Client: What surface does this minibinder cover on its target, a secreted protein from Bacteroidota? Here are the sequences.

Target: MKTLLLLLALAASSATPLLAQTAPSAWTDPRRVLPDKLRQVPVGLTLWHTPNPNFPEPNPEQPGGYVWKHSTMLRSEVGKLTIVECGSFIWYDATGWKQNLTQTPAEFAELFQCPGGRLRPGRTYTFAKNYRFADNARQLYGGDALWYILARDQAGRLYKGLGLLETEATPR

Starting binder: MTEKEEKELIDETAKIVESEIKAIKKVLKFLKKQEKKLKDGDAILAMKNLRRSLSDLMHHLERILRELKS

Consultant: It covers a set of strands bearing aromatic residues such as Tyr92 and Phe127 and the charged Arg132, along with nearby loops and a helix carrying Glu107 and Leu111. The 70-residue binder meets this surface mainly through its second helix. All structures and outcomes here are computed predictions, with no experimental measurement behind them. Each step is compared with the reference, the best design so far.

Client: The first step makes two swaps in the second helix, R52Q and R63I. How does it fare?

Consultant: It ranks higher than the start and becomes the reference. Binder Arg52 hydrogen-bonds to target Asn130 and the backbone of Tyr131, but sits close to another positive charge, target Arg132. Neutral Gln52 still touches Arg132 and hydrogen-bonds to target Asn100, so relief of repulsion is a plausible reason. Binder Ile63 rests against target Asp93, as the arginine does. The binder also shifts, and its Lys48 takes over the bond to Asn130. Neither swap can be credited alone.

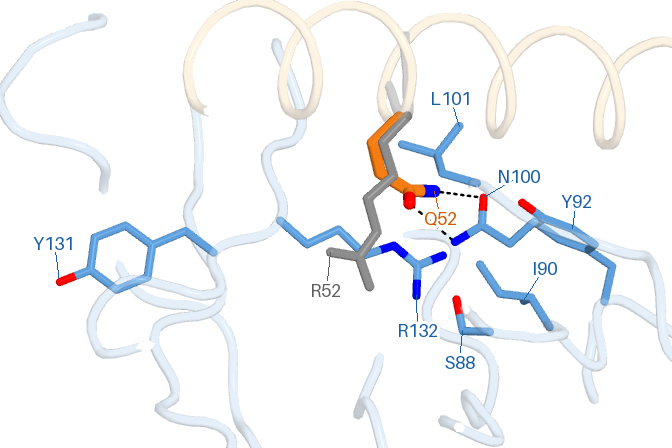
R52Q near target Tyr92, Asn100 and Arg132, with the old side chain gray, the new one orange and target residues blue. Each close-up shows one of several predicted models, with close polar atoms joined by dashes; the text counts only contacts that most of the models share.

Client: What about L57K, in the same helix?

Consultant: That scores above the reference and is carried forward. Binder Leu57 only grazes target Tyr141, whereas Lys57 forms a salt bridge with target Asp135 and lies against Gln139. A flexible, positive side chain seems to suit this polar loop better than a hydrophobic one.

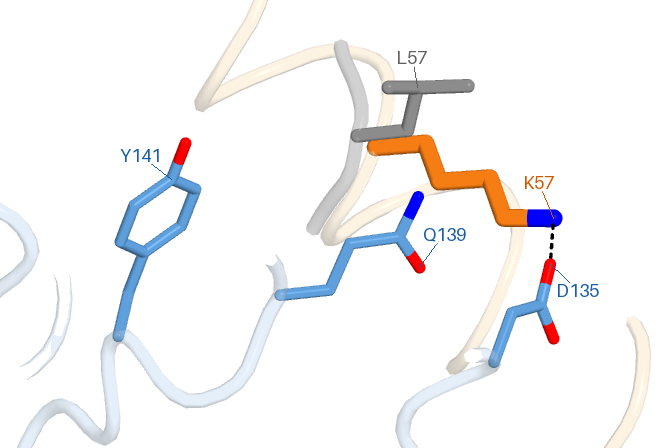
L57K with target Asp135, Gln139 and Tyr141.

Client: How do L45Q and Q52Y do together?

Consultant: They rank far lower, and both are dropped. In the reference, binder Leu45 nestles against target Leu111 and Phe127, while binder Gln52 bonds to target Asn100 and touches Leu101 and Arg132. The variant cannot be placed reliably on the target, so its contacts are unknown. Glutamine may spoil a hydrophobic patch, or tyrosine may crowd its site, but this step cannot separate the two.

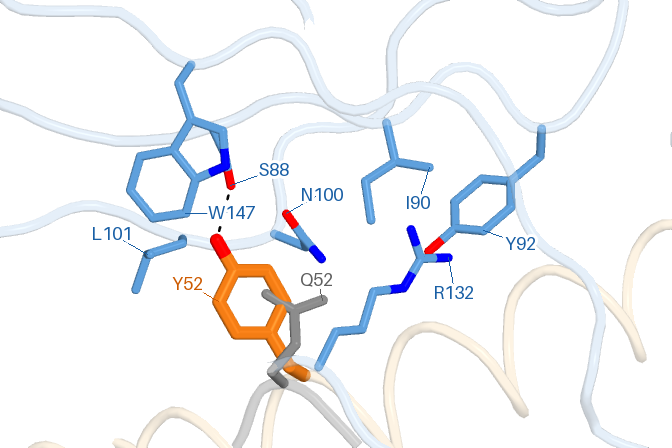
Q52Y among target Asn100, Leu101, Arg132 and Trp147.

Client: What happens with K57F?

Consultant: It is predicted to be strongly deleterious, so the binder keeps Lys57. Phenylalanine loses the salt bridge to target Asp135 and only brushes Ala12, Gln139 and Tyr141. The binder moves, and its Lys48 trades target Phe127 and Asn130 for a salt bridge with Glu107. Since leucine lacks the Asp135 bridge too, the bulky ring and the shift may add to the cost of losing the charge.

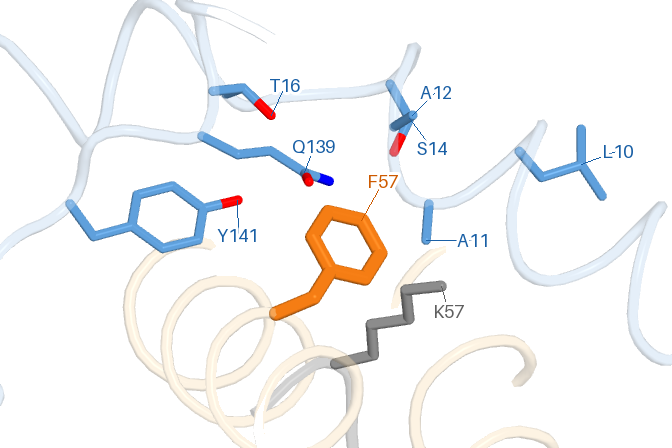
K57F with target Ala12, Gln139 and Tyr141.

Client: And E35A, over in the first helix?

Consultant: This swap is predicted to be beneficial and joins the reference. Binder Glu35 presses against target Glu107, putting two negative charges together. Alanine hardly reaches that residue and presumably removes the repulsion. Elsewhere, binder Lys48 gains contact with target Leu101 and Leu111 and a hydrogen bond to the backbone of Tyr131, although binder Gln52 loses its bond to target Asn100.

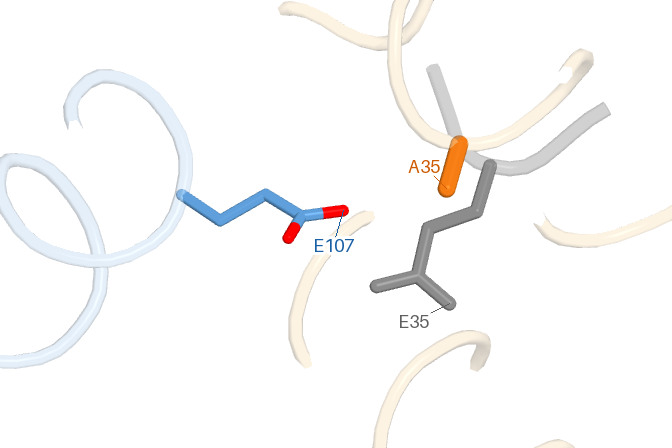
E35A beside target Glu107.

Client: Where does N49S with R66Y land?

Consultant: Far below the reference, so neither is kept. Binder Ser49 touches target Phe133 just as Asn49 does. Near the end of the second helix, binder Arg66 has a salt bridge with target Asp93, while Tyr66 finds no lasting partner. The lost bridge is the more visible explanation, but a cost from the smaller serine cannot be excluded.

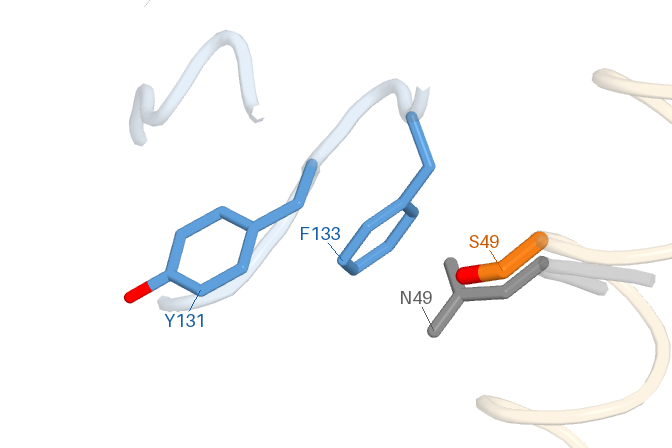
N49S with target Tyr131 and Phe133.

Client: What do L9I and H59N do?

Consultant: The pair is predicted to be neutral, leaving the reference unchanged. In the first helix, binder Ile9 gives up the leucine's contact with target Leu6. Binder Asn59 preserves the histidine's contacts with target Tyr92 and Lys98 and its bond to the backbone of Gln99, and adds a hydrogen bond to Tyr92. Both swaps may be harmless, or a loss and a gain may cancel.

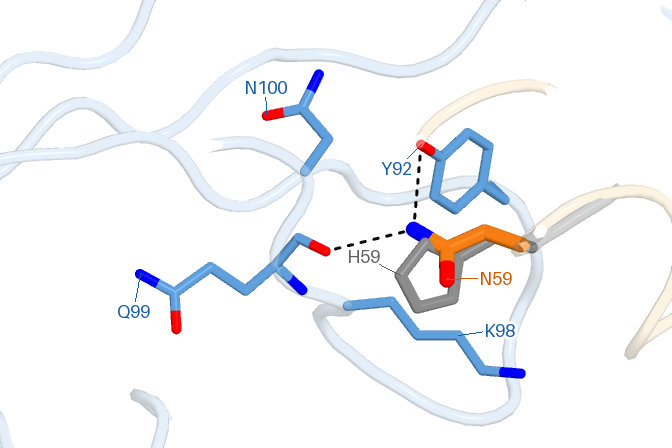
H59N with target Tyr92, Lys98, Gln99 and Asn100.

Client: How does R51K compare?

Consultant: It scores about level and is not adopted. Binder Arg51 forms a salt bridge with target Glu107 and a hydrogen bond to the backbone of Thr102. Lysine retains only the bridge, which suggests that the backbone bond is dispensable while the positive charge remains.

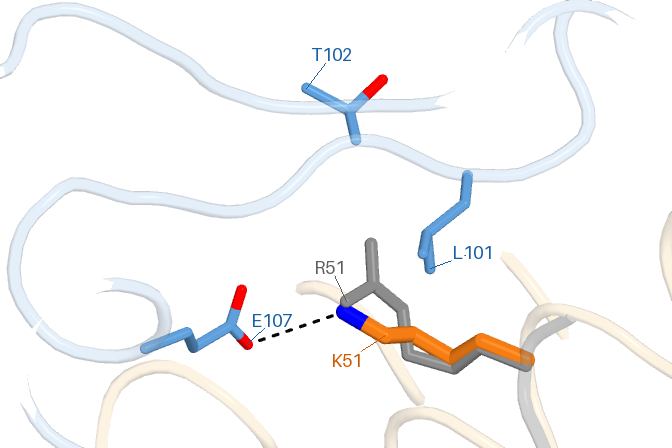
R51K with target Leu101, Thr102 and Glu107.

Client: What is the outcome for E6D?

Consultant: The ranking is essentially unchanged, and the binder keeps Glu6. This position lies early in the first helix, where neither acid holds a steady contact with the target. Shortening the side chain while preserving its charge probably has little to disturb.

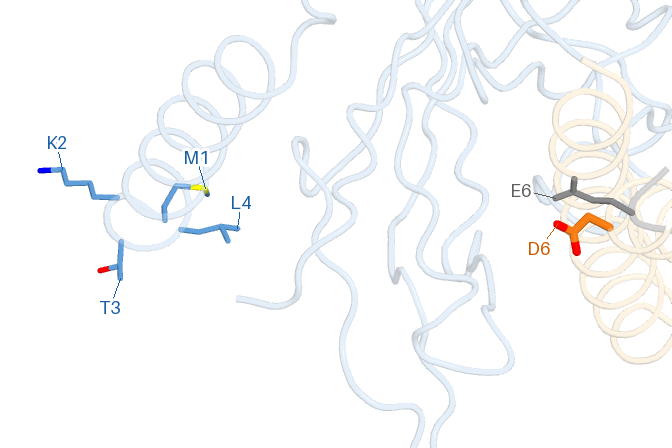
E6D with target Met1, Lys2, Thr3 and Leu4.

Client: And S70A, at the binder's C-terminus?

Consultant: It ranks alongside the reference, which stays. Neither serine nor alanine engages the target from this tail. Binder His60 exchanges contact with target Ser13 for contact with Tyr92, with no apparent consequence.

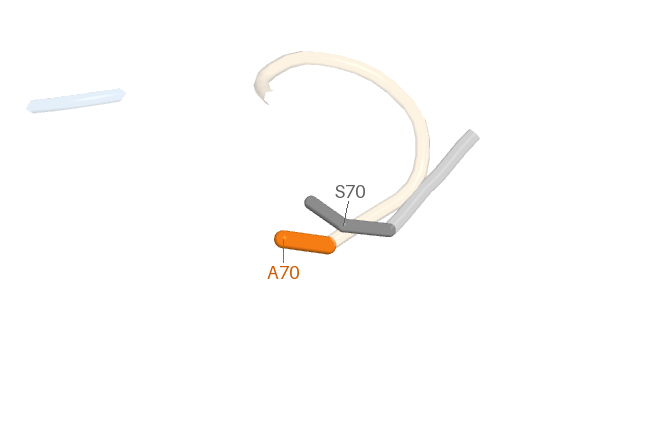
S70A, with no target residue close enough to be drawn.

Client: What if R51K comes with I44V?

Consultant: The result is again predicted to be neutral, and neither swap is retained. Binder Val44 is smaller than isoleucine but leans on the same target helix residues, Glu107, Glu110 and Leu111. Binder Lys51 still pairs with target Glu107, even though the binder settles differently. Preserving these contacts may be why the pair is tolerated.

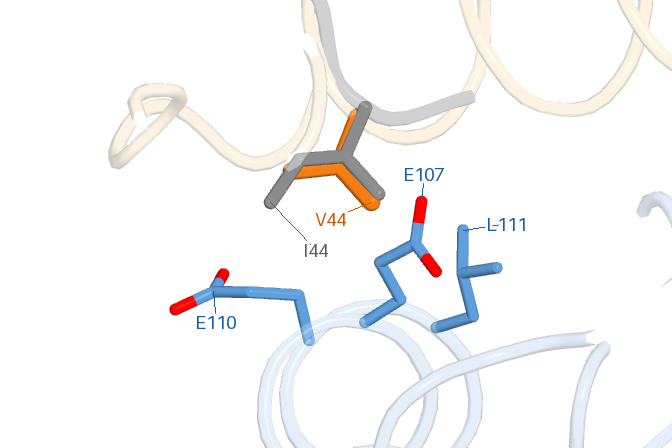
I44V with target Glu107, Glu110 and Leu111.

Client: How does I64Y fare?

Consultant: It scores about the same, so the binder keeps Ile64. The isoleucine touches target Ser13, while tyrosine touches Ala9, a turn away along the target's N-terminal helix. This edge of the interface appears to have room for a ring without rewarding it.

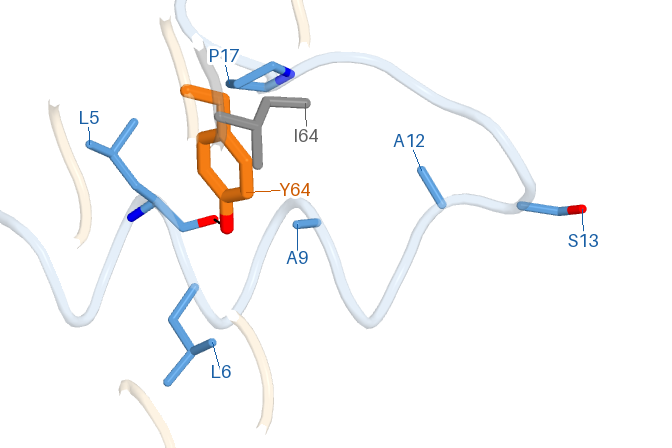
I64Y near target Ala9, Ala12 and Ser13.

Client: What comes of I10Q plus K39A?

Consultant: They rank roughly even with the reference and are left out. Binder position 10, in the first helix, has no stable target contact as either isoleucine or glutamine. Position 39, in the binder's connecting loop, only skims target Glu110 with either side chain. The binder's placement changes, but the lysine seems to offer no charge pairing worth preserving.

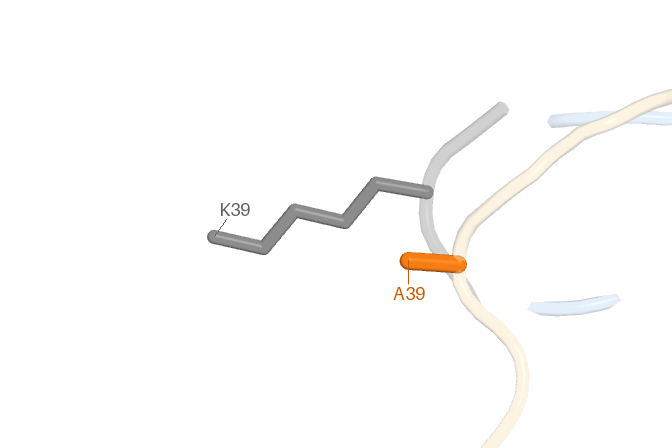
K39A, with no target residue near enough to appear.

Client: What about D56F, in the second helix?

Consultant: It scores far below the reference and is rejected. Binder Asp56 forms a salt bridge with target Arg132, hydrogen-bonds to Tyr92 and Asn100, and bonds through its own backbone to Tyr141. Phenylalanine loses that whole network and simply lies against target Ile90 and Arg132. Binder Ser55 and His59 pick up bonds to target Asn100 and Tyr92, respectively, without rescuing the design. The likely lesson is that this site needs a compact, negative hydrogen-bond acceptor, despite its aromatic surroundings.

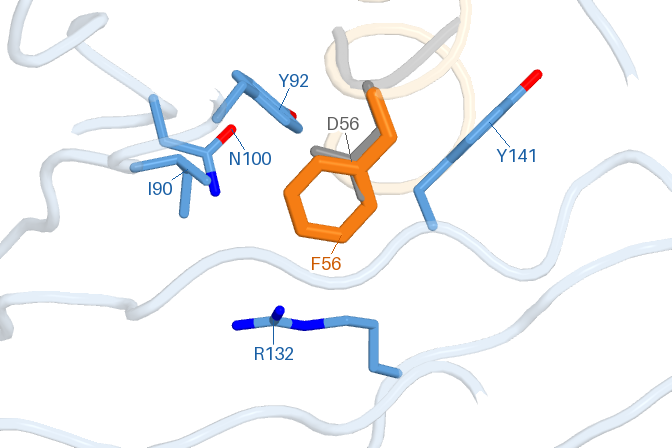
D56F among target Ile90, Tyr92, Asn100, Arg132 and Tyr141.

Client: Where does M1D rank?

Consultant: About level with the reference, so it is not taken up. The binder's first residue makes no persistent target contact as methionine or aspartate, which probably explains why such different chemistry matters so little.

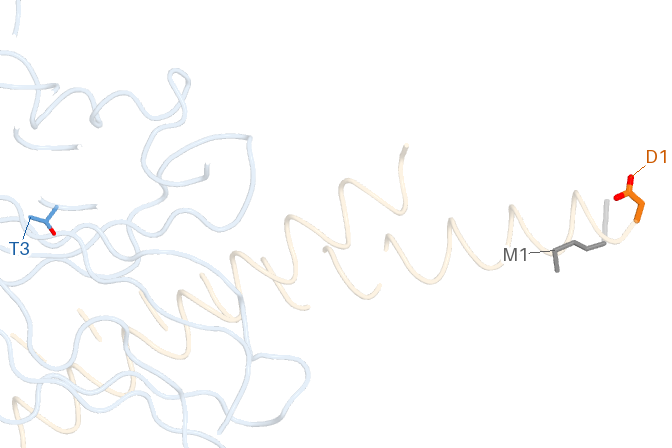
M1D with target Thr3.

Client: And E6Q?

Consultant: It is predicted to be neutral, and the reference stands. Binder Gln6, like the glutamate, has no regular partner on the target. Together with E6D, this suggests that neither the exact length nor the charge is important there.

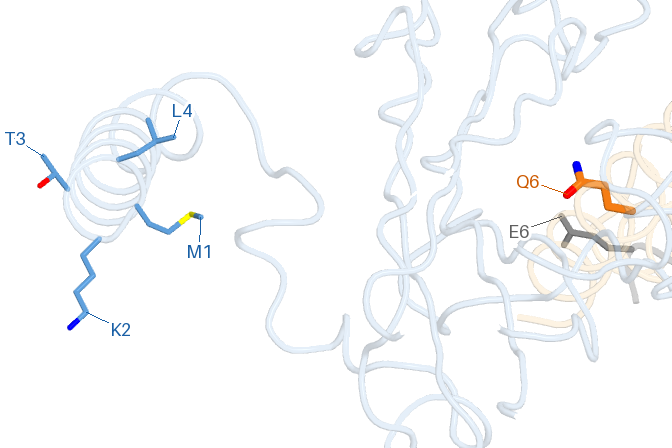
E6Q with target Met1, Lys2, Thr3 and Leu4.

Client: Which design is best overall?

Consultant: The one carrying E35A, R52Q, L57K and R63I. It ranks far higher than the start, and its interface is predicted with confidence.

Best design: MTEKEEKELIDETAKIVESEIKAIKKVLKFLKKQAKKLKDGDAILAMKNLRQSLSDKMHHLEIILRELKS

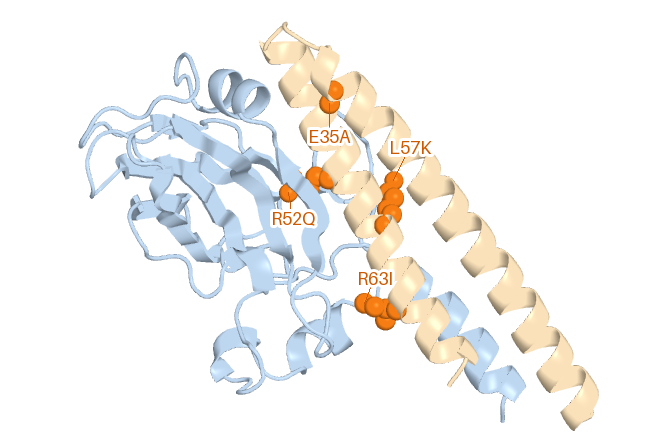
The whole final complex, with the target pale blue, the binder pale orange and side chains that differ from the start as orange spheres.

Client: So what does this target want from a binder?

Consultant: The predictions favor a helix with a polar center and hydrophobic support. Binder Asp56 supplies a small acid for target Arg132, Tyr92 and Asn100, with binder His59 and His60 against the target's Tyr92 and Tyr141. Binder Ile44 and Leu45 offer aliphatic side chains to the patch around target Leu111, and binder Lys48 lays its long chain there while bonding to target Asn130.

They also favor matching the surrounding charges: positive residues at binder positions 51 and 66 face target Glu107 and Asp93. Lysine is the best of the residues tried at binder position 57, although its bridge to target Asp135 is not among the steady contacts in the final model. Binder position 35 does better small and uncharged, while Gln52 and Ile63 are supported only as a pair.

The things to avoid are like charges beside target Glu107 and probably Arg132, and phenylalanine at binder position 56 or 57. L45Q with Q52Y and N49S with R66Y are strongly disfavored as pairs. The binder's termini and the early part of its first helix tolerate the swaps tried, with no predicted gain.